# Mutational analysis of a minibinder against an Aphanomyces astaci SKP1-like protein

The starting design is a 63-residue minibinder whose three helices rest against a largely helical surface of the SKP1-like protein from Aphanomyces astaci. The structures are computed, and every effect on binding is a prediction drawn from them, not a measurement.

Target sequence: MTTSNRNLTLTSSEGDAFEVPVHIATMSEVVRQVVEDTADSDDVDIPLAAVKTHVLVKVVEFINYHHEHPMKDIPTPITTSFEDVVDDWDLDFINESYEMIFELILAANYLDISPLLNLACAKISGVIYGRSPDQIREIFDIEAPFTAEEEAFIRQENQWPEMG

Starting design: DEEEIEEIIERIAKYFAKYQGDDEAVSAFKRFLKKLRPDKYDFIKIIILILIFLAEFQEEKKQ

Co-folded model of the target and the binder:
Amino acid sequence: MTTSNRNLTLTSSEGDAFEVPVHIATMSEVVRQVVEDTADSDDVDIPLAAVKTHVLVKVVEFINYHHEHPMKDIPTPITTSFEDVVDDWDLDFINESYEMIFELILAANYLDISPLLNLACAKISGVIYGRSPDQIREIFDIEAPFTAEEEAFIRQENQWPEMG
Amino acid sequence: DEEEIEEIIERIAKYFAKYQGDDEAVSAFKRFLKKLRPDKYDFIKIIILILIFLAEFQEEKKQ
Repeated sequence: MTTSNRNLTLTSSEGDAFEVPVHIATMSEVVRQVVEDTADSDDVDIPLAAVKTHVLVKVVEFINYHHEHPMKDIPTPITTSFEDVVDDWDLDFINESYEMIFELILAANYLDISPLLNLACAKISGVIYGRSPDQIREIFDIEAPFTAEEEAFIRQENQWPEMG
Repeated sequence: DEEEIEEIIERIAKYFAKYQGDDEAVSAFKRFLKKLRPDKYDFIKIIILILIFLAEFQEEKKQ
């Protein structure tokens, strides 16, 4: 019989510590592997060098909620409104600035938390649904201004074979 | 290293491609990524580049 009430510590890149029950924290495959590799340790502290505190707060909120409420599968492809395919909790959770959503994508990838990565990517996919490349550049202009040289390179490399 | 960064970016691109319904785009993006030198760019900029690339790919298929 395993004890699912043991805690471990997740420590942000800024040194802020979050105690999380092991059975909740192992929603991250990275954390799960560390726990398996350190099964005899009482004090598991996992430094997350790539995750800032304000992002880790959101990550911990996500795994605490979805441990008890498995996230609804998001259809692929999304052909309707994003708001129609996610639960209200998830919709509110991911209603953040684009910068935060991108940080959550990186954190979920770093920690290998597939439901979080799916939710954050689906949100961005909904934002850009049906938009042209130029419209996408405008939506994210603050986060990623491209130089004319970069734009020319992108356009050159996107010349695909004719489809008919 | 560059290979590790490329693997991270490819995985993220696969997530976006499945929500846009274009699994074929990932192979094309992989070739583009090798030319890009992704270690020279901020990750958020790379994510947005993925989104632009996938949108360009879909426009070409519609034609």

Binder helix 1 runs along target I105, N109, L117 and C121 and reaches the loop from I74 to I78. Helix 2 meets target F153, I154 and E157. Helix 3 lies across a hydrophobic surface that includes target F102, L106, I124, F140 and F146, with salt bridges at its edge.

Each step mutates the incumbent, the best design up to that point. Residues numbered 63 or lower belong to the binder, and higher numbers to the target.

## 1. F57L

F57, on helix 3, has no stable contact with the target. After F57L, the binder is predicted to show about the same affinity as the incumbent, which stays in place. L57 also lacks a steady partner, so the smaller side chain probably has little to lose.

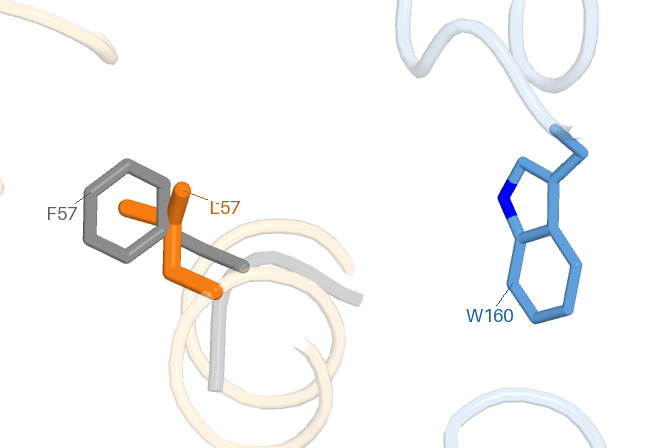
F57L near target W160, with the old side chain in gray, the new one in orange and target residues in blue. Each close-up shows one of several predicted models, with close polar atoms joined by dashes; the text counts only contacts that most of the models share.

## 2. Y15N+K35L

Y15 on helix 1 packs against target L117, N118 and C121, while K35 on helix 2 forms a salt bridge with E157. Predicted affinity after Y15N+K35L stands below that of the incumbent, and the pair is dropped. N15 still touches L117 and C121 and hydrogen-bonds to N118, but L35 only grazes F153 and E157. The cost may come from the lost salt bridge, a polar group on a nonpolar patch, or both.

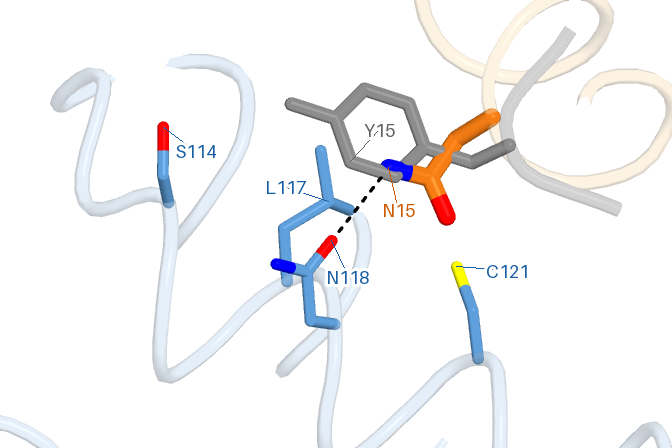
Y15N beside target S114, L117, N118 and C121.

## 3. L36T+A55L

L36 on helix 2 rests on target F153, and A55 on helix 3 against P133. Following L36T+A55L, modelled binding is sharply reduced, so neither is kept. T36 contacts E150 instead, L55 moves to I128 and I136, and the K35 salt bridge disappears. Threonine gives up hydrophobic surface and leucine may crowd a site that fits alanine, but the effects cannot be separated.

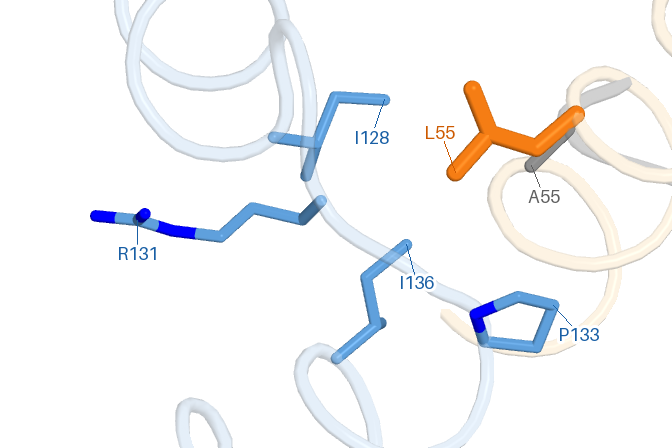
A55L among target I128, R131, P133 and I136.

## 4. I48M+L49Y

On helix 3, I48 contacts target F102, F140, E143, A144 and F146, and L49 contacts F146 and I154. With I48M+L49Y present, binding appears diminished in the model, and the incumbent stands. M48 keeps F102 and F140 and reaches I142 but loses the rest, while Y49 adds P145. The original branched side chains may fit around F146 more closely.

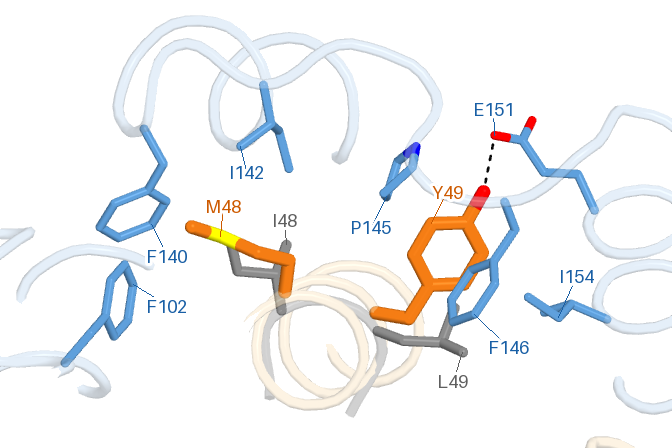
I48M+L49Y with target F102, F140, I142, P145, F146 and I154.

## 5. L51I+A55G

L51 on helix 3 sits against target I124, I128 and F140, one turn from the contact between A55 and P133. After L51I+A55G, the binder shows a large predicted loss in affinity, and both are discarded. I51 keeps the same partners, but G55 scarcely reaches P133 or I136. The binder shifts, breaking the hydrogen bond from R11 to target N109. Glycine may weaken the helix, and the altered branching at position 51 may contribute.

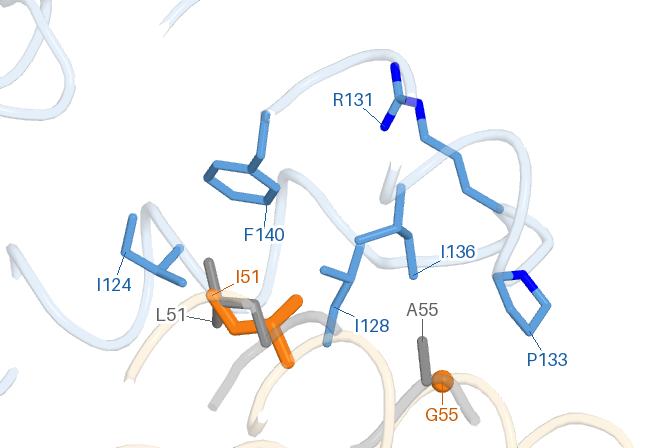
L51I+A55G with target I124, I128, P133, I136 and F140.

## 6. K45L

K45 on helix 3 lies along target A144 and F146, hydrogen-bonds to the P145 backbone and pairs with E150. Computed affinity after K45L falls below the incumbent's, so lysine stays. L45 touches only P145, and both I48 and I52 lose contact with F146. Leucine cannot supply the polar interactions, which probably hold this target loop against the helix.

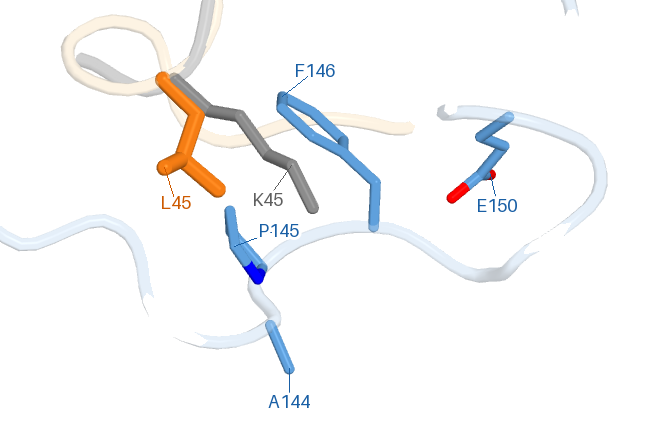
K45L beside target A144, P145, F146 and E150.

## 7. F16T+I44Y

F16 on helix 1 packs against target I105, C121 and I124, and I44 on helix 3 against F102. Following F16T+I44Y, predicted binding is essentially unaltered, and the incumbent is retained. Y44 stays on F102, while T16 merely brushes P77 and Y129. The binder settles differently, with E4 replacing R11 as the hydrogen-bond partner of target N109. This rearrangement may offset the lost packing.

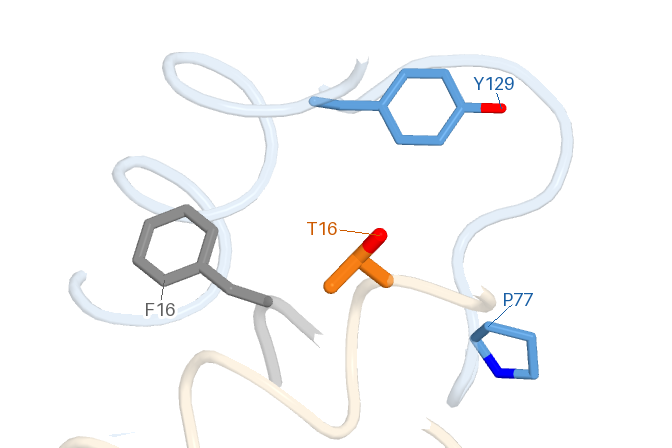
F16T near target P77 and Y129, with the old binder overlaid on the new pose.

## 8. Y19F+I47F

Y19 on helix 1 sits among target I74, T76, I78, N118, C121, A122 and S125, hydrogen-bonding to N118 and, through its backbone, to I78. I47 on helix 3 contacts F102 and L106. With Y19F+I47F present, modelled binding appears enhanced, and this design becomes the incumbent.

F19 gives up the N118 hydrogen bond and the S125 contact but keeps its other packing and the backbone bond. F47 additionally reaches I105. The larger ring may fill that hydrophobic surface better, and the pocket at position 19 seems not to need a hydroxyl, although neither mutation is tested alone.

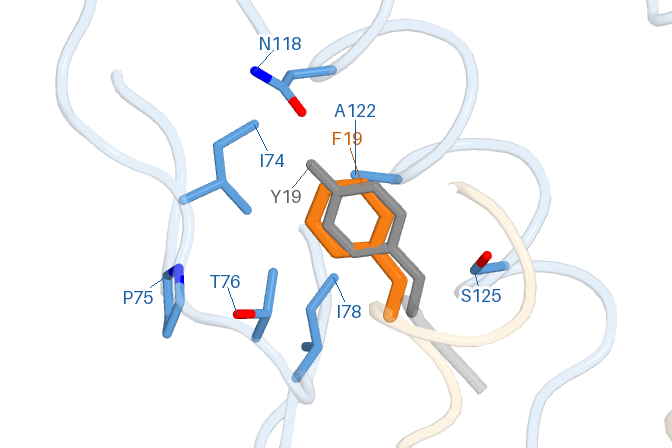
Y19F among target I74, T76, I78, N118, A122 and S125.

## 9. E56H

E56 on helix 3 touches target P133 and forms a salt bridge with R137. After E56H, the binder is expected to show parity in affinity with the incumbent, and the mutation is not adopted. H56 keeps P133 and exchanges the salt bridge for contact with W160. Either the new packing compensates or this charge pair contributes little.

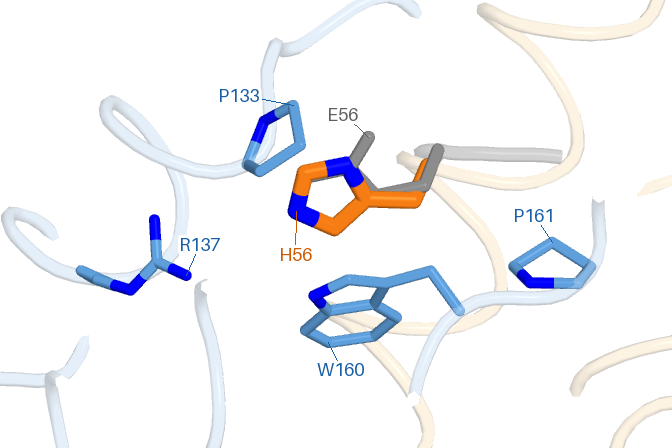
E56H with target P133, R137, W160 and P161.

## 10. I48K

In the incumbent, I48 on helix 3 lies against target F102, F140, A144 and F146. Predicted affinity after I48K stands far below the incumbent's, and isoleucine remains. K48 contacts Y98 and I142 instead, and the whole binder moves, disturbing even the helix 1 contacts with I105 and N109. The aromatic pocket probably cannot accommodate a charge that needs hydration.

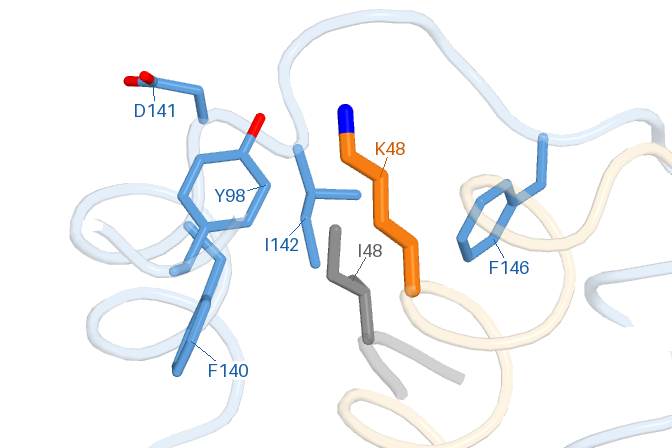
I48K with target Y98, F140, I142 and F146, the old binder overlaid on the new pose.

## 11. Y15I+Q20S

On helix 1, Y15 covers target L117, N118 and C121, while Q20 touches I128 and hydrogen-bonds to the S125 backbone. Following Y15I+Q20S, computed binding is enhanced, and both mutations are carried forward. I15 retains L117 and C121, S20 only skims the target, and binder L54 now meets I128. Isoleucine may suit the nonpolar patch where the asparagine of step 2 did not, or serine may make room near I128. The credit cannot be divided.

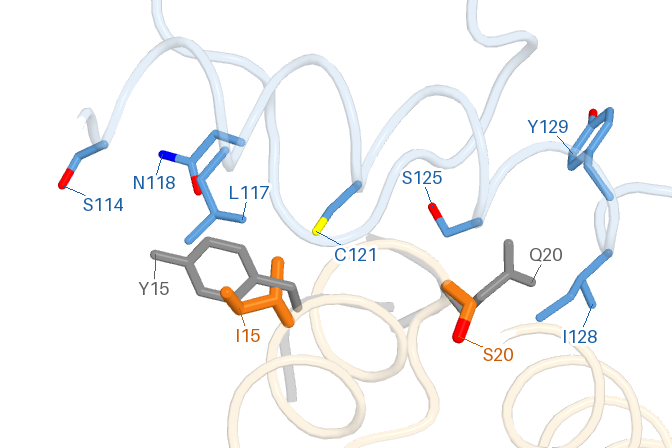
Y15I+Q20S with target L117, N118, C121, S125 and I128.

## 12. F19H+Y41N

F19 on helix 1 fills the pocket between target residues 74–78 and N118, C121 and A122. Y41, in a binder loop, rests on E150. With F19H+Y41N present, predicted binding appears diminished, so the pair is set aside. H19 loses I74, P75, N118 and I78, including the backbone hydrogen bond, and N41 finds no lasting partner. A smaller, more polar ring may hold the target loop poorly, though losing Y41 could also matter.

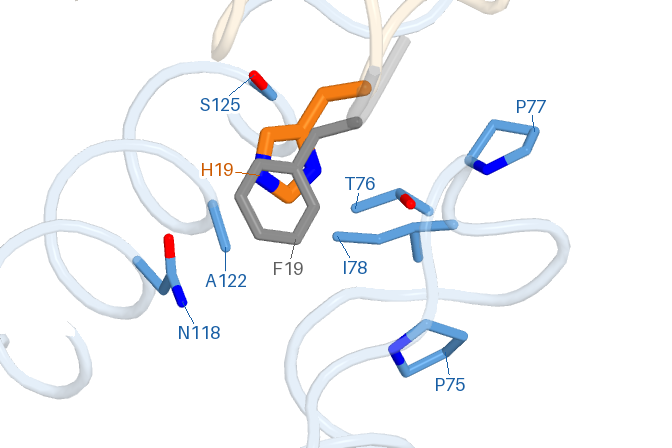
F19H with target P75, T76, I78, N118, A122 and S125.

## 13. G21V

G21, in the loop after helix 1, makes only glancing contact with target P77. After G21V, the binder shows a large computed loss in affinity, and glycine is kept. V21 packs against P77, and F16 gains a backbone hydrogen bond to S125, so the contacts do not explain the loss. The turn may need backbone angles that glycine adopts readily and valine does not.

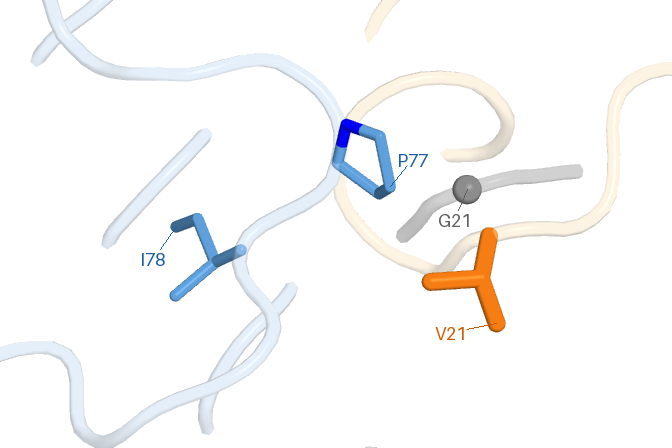
G21V beside target P77 and I78.

## 14. F57W

F57 on helix 3 now lightly brushes target W160 and E162. Modelled affinity after F57W stands above the incumbent's, and the mutant takes its place. W57 has no persistent target contact, and leucine here was neutral in step 1, so the contacts leave the gain unexplained.

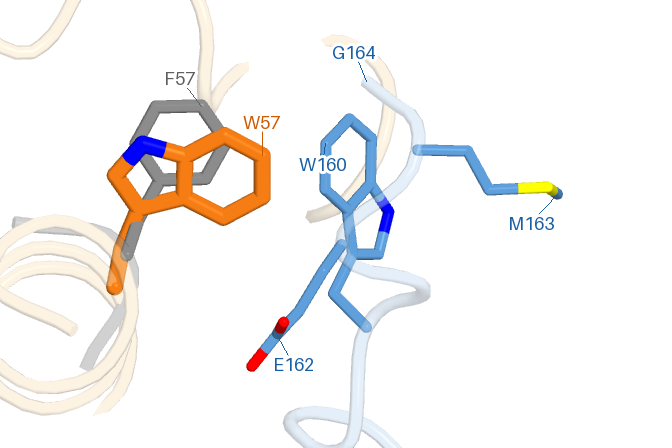
F57W near target W160, E162, M163 and G164.

## 15. F43L

F43 on helix 3 rests on target L106. Following F43L, predicted binding is about unaltered, and the incumbent holds. L43 makes the same contact, I44 also reaches L106, and binder R31 pairs with target E162. This site seems to accept an aliphatic side chain as readily as a ring.

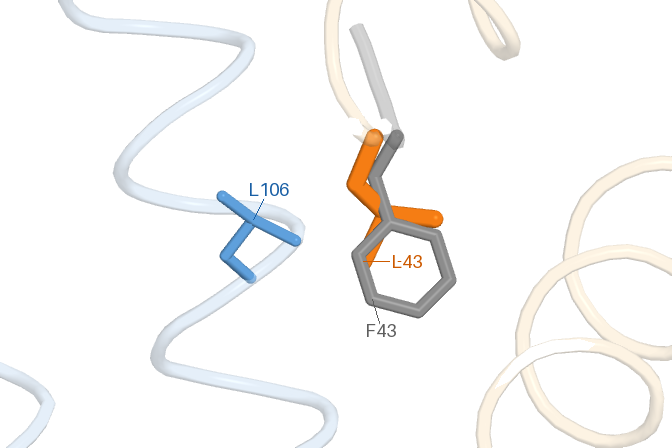
F43L against target L106.

## 16. F16I

F16 on helix 1 still contacts target I105, C121 and I124. With F16I present, binding appears unaffected in the model, and phenylalanine stays. I16 keeps C121 and I124 and trades I105 for S125. Together with step 7, this suggests that the ring is dispensable despite its place in the interface.

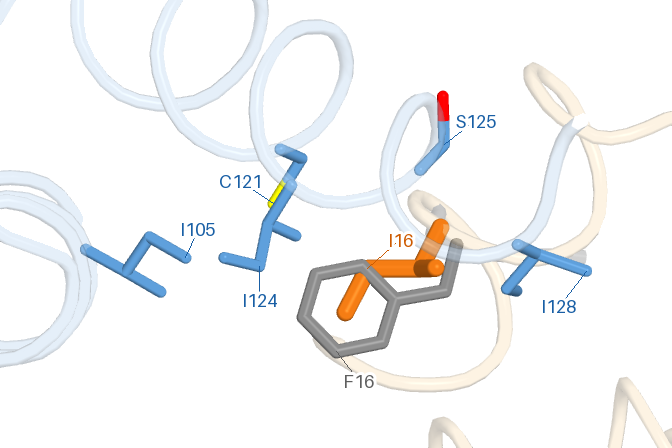
F16I among target I105, C121, I124, S125 and I128.

## 17. I8A+K35I

I8 on helix 1 only just reaches target N109, and K35 on helix 2 now lies against F153. After I8A+K35I, the binder shows a large predicted loss in affinity, and neither is retained. Both new residues make the same contacts as the old, leaving the drop unexplained. I8 may support the binder's own fold, or the charge of K35 may matter near the target's acidic residues.

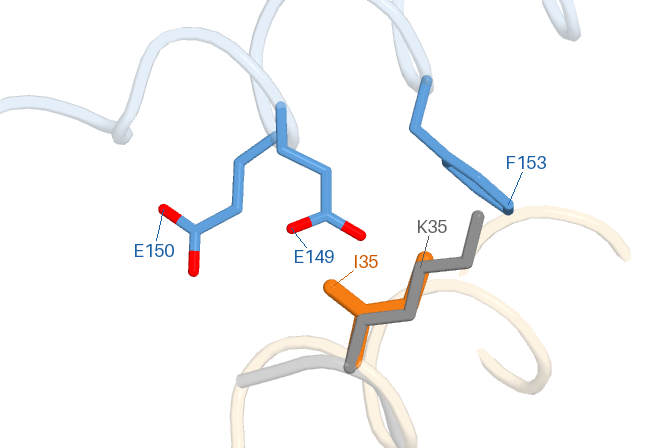
K35I near target E149, E150 and F153, with the old binder overlaid on the new pose.

## 18. R11Y

R11 on helix 1 hydrogen-bonds to target N109. Predicted affinity after R11Y stands far below the incumbent's, so arginine remains. The mutant cannot be placed reliably on the target, and no new contacts can be assigned. Step 7 lost the same hydrogen bond at no net cost, so the bulk of tyrosine or the missing charge may also be involved.

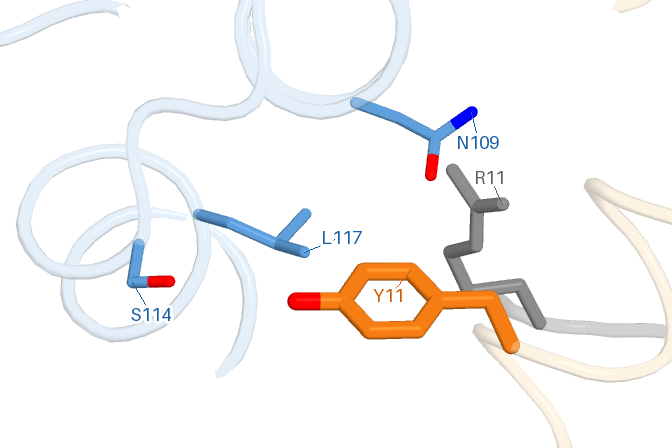
R11Y near target N109, S114 and L117.

## The best design and what the target favors

The best design comes from step 14 and carries Y15I+Y19F+Q20S+I47F+F57W. It is predicted to bind far better than the start, with a confidently modelled interface.

Final design: DEEEIEEIIERIAKIFAKFSGDDEAVSAFKRFLKKLRPDKYDFIKIFILILIFLAEWQEEKKQ

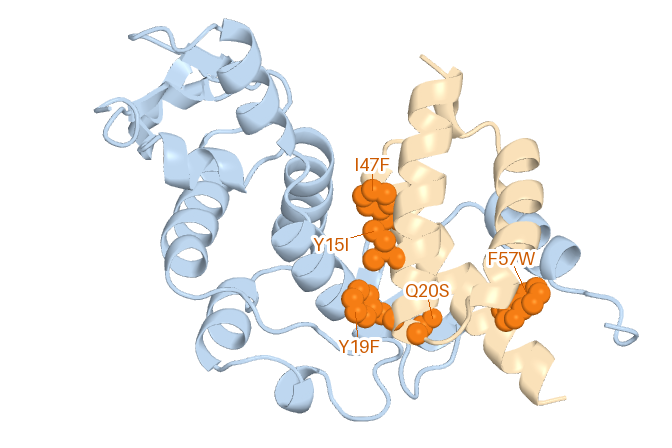
The final complex, with the target in pale blue, the binder in pale orange and side chains that differ from the start as orange spheres.

The predictions favor a hydrophobic face on helix 3, with F47 against target F102, I105 and L106, I48 among F102, F140 and F146, and L49, L51 and I52 completing the surface. At its edges they favor K45 paired with target E150 and a small A55 beside P133. On helix 1, they favor F19 against the target loop at I74–I78, I15 over L117 and C121, and R11 at N109, followed by S20 and a glycine at position 21. Helix 2 covers target F153 with F32, K35 and L36. The evidence for positions 15, 19, 20, 35, 36, 47, 49, 51 and 55 comes only from paired mutations.

Binder positions 16, 43 and 56 tolerate the substitutions tried, and tryptophan is favored at 57 for no evident structural reason. The predictions argue most clearly against a charge at 48, valine at 21, tyrosine at 11 and leucine in place of K45. Less directly, they discourage polar residues at 15 and 19, aliphatic replacements for K35, and either enlarging or removing the side chain at 55.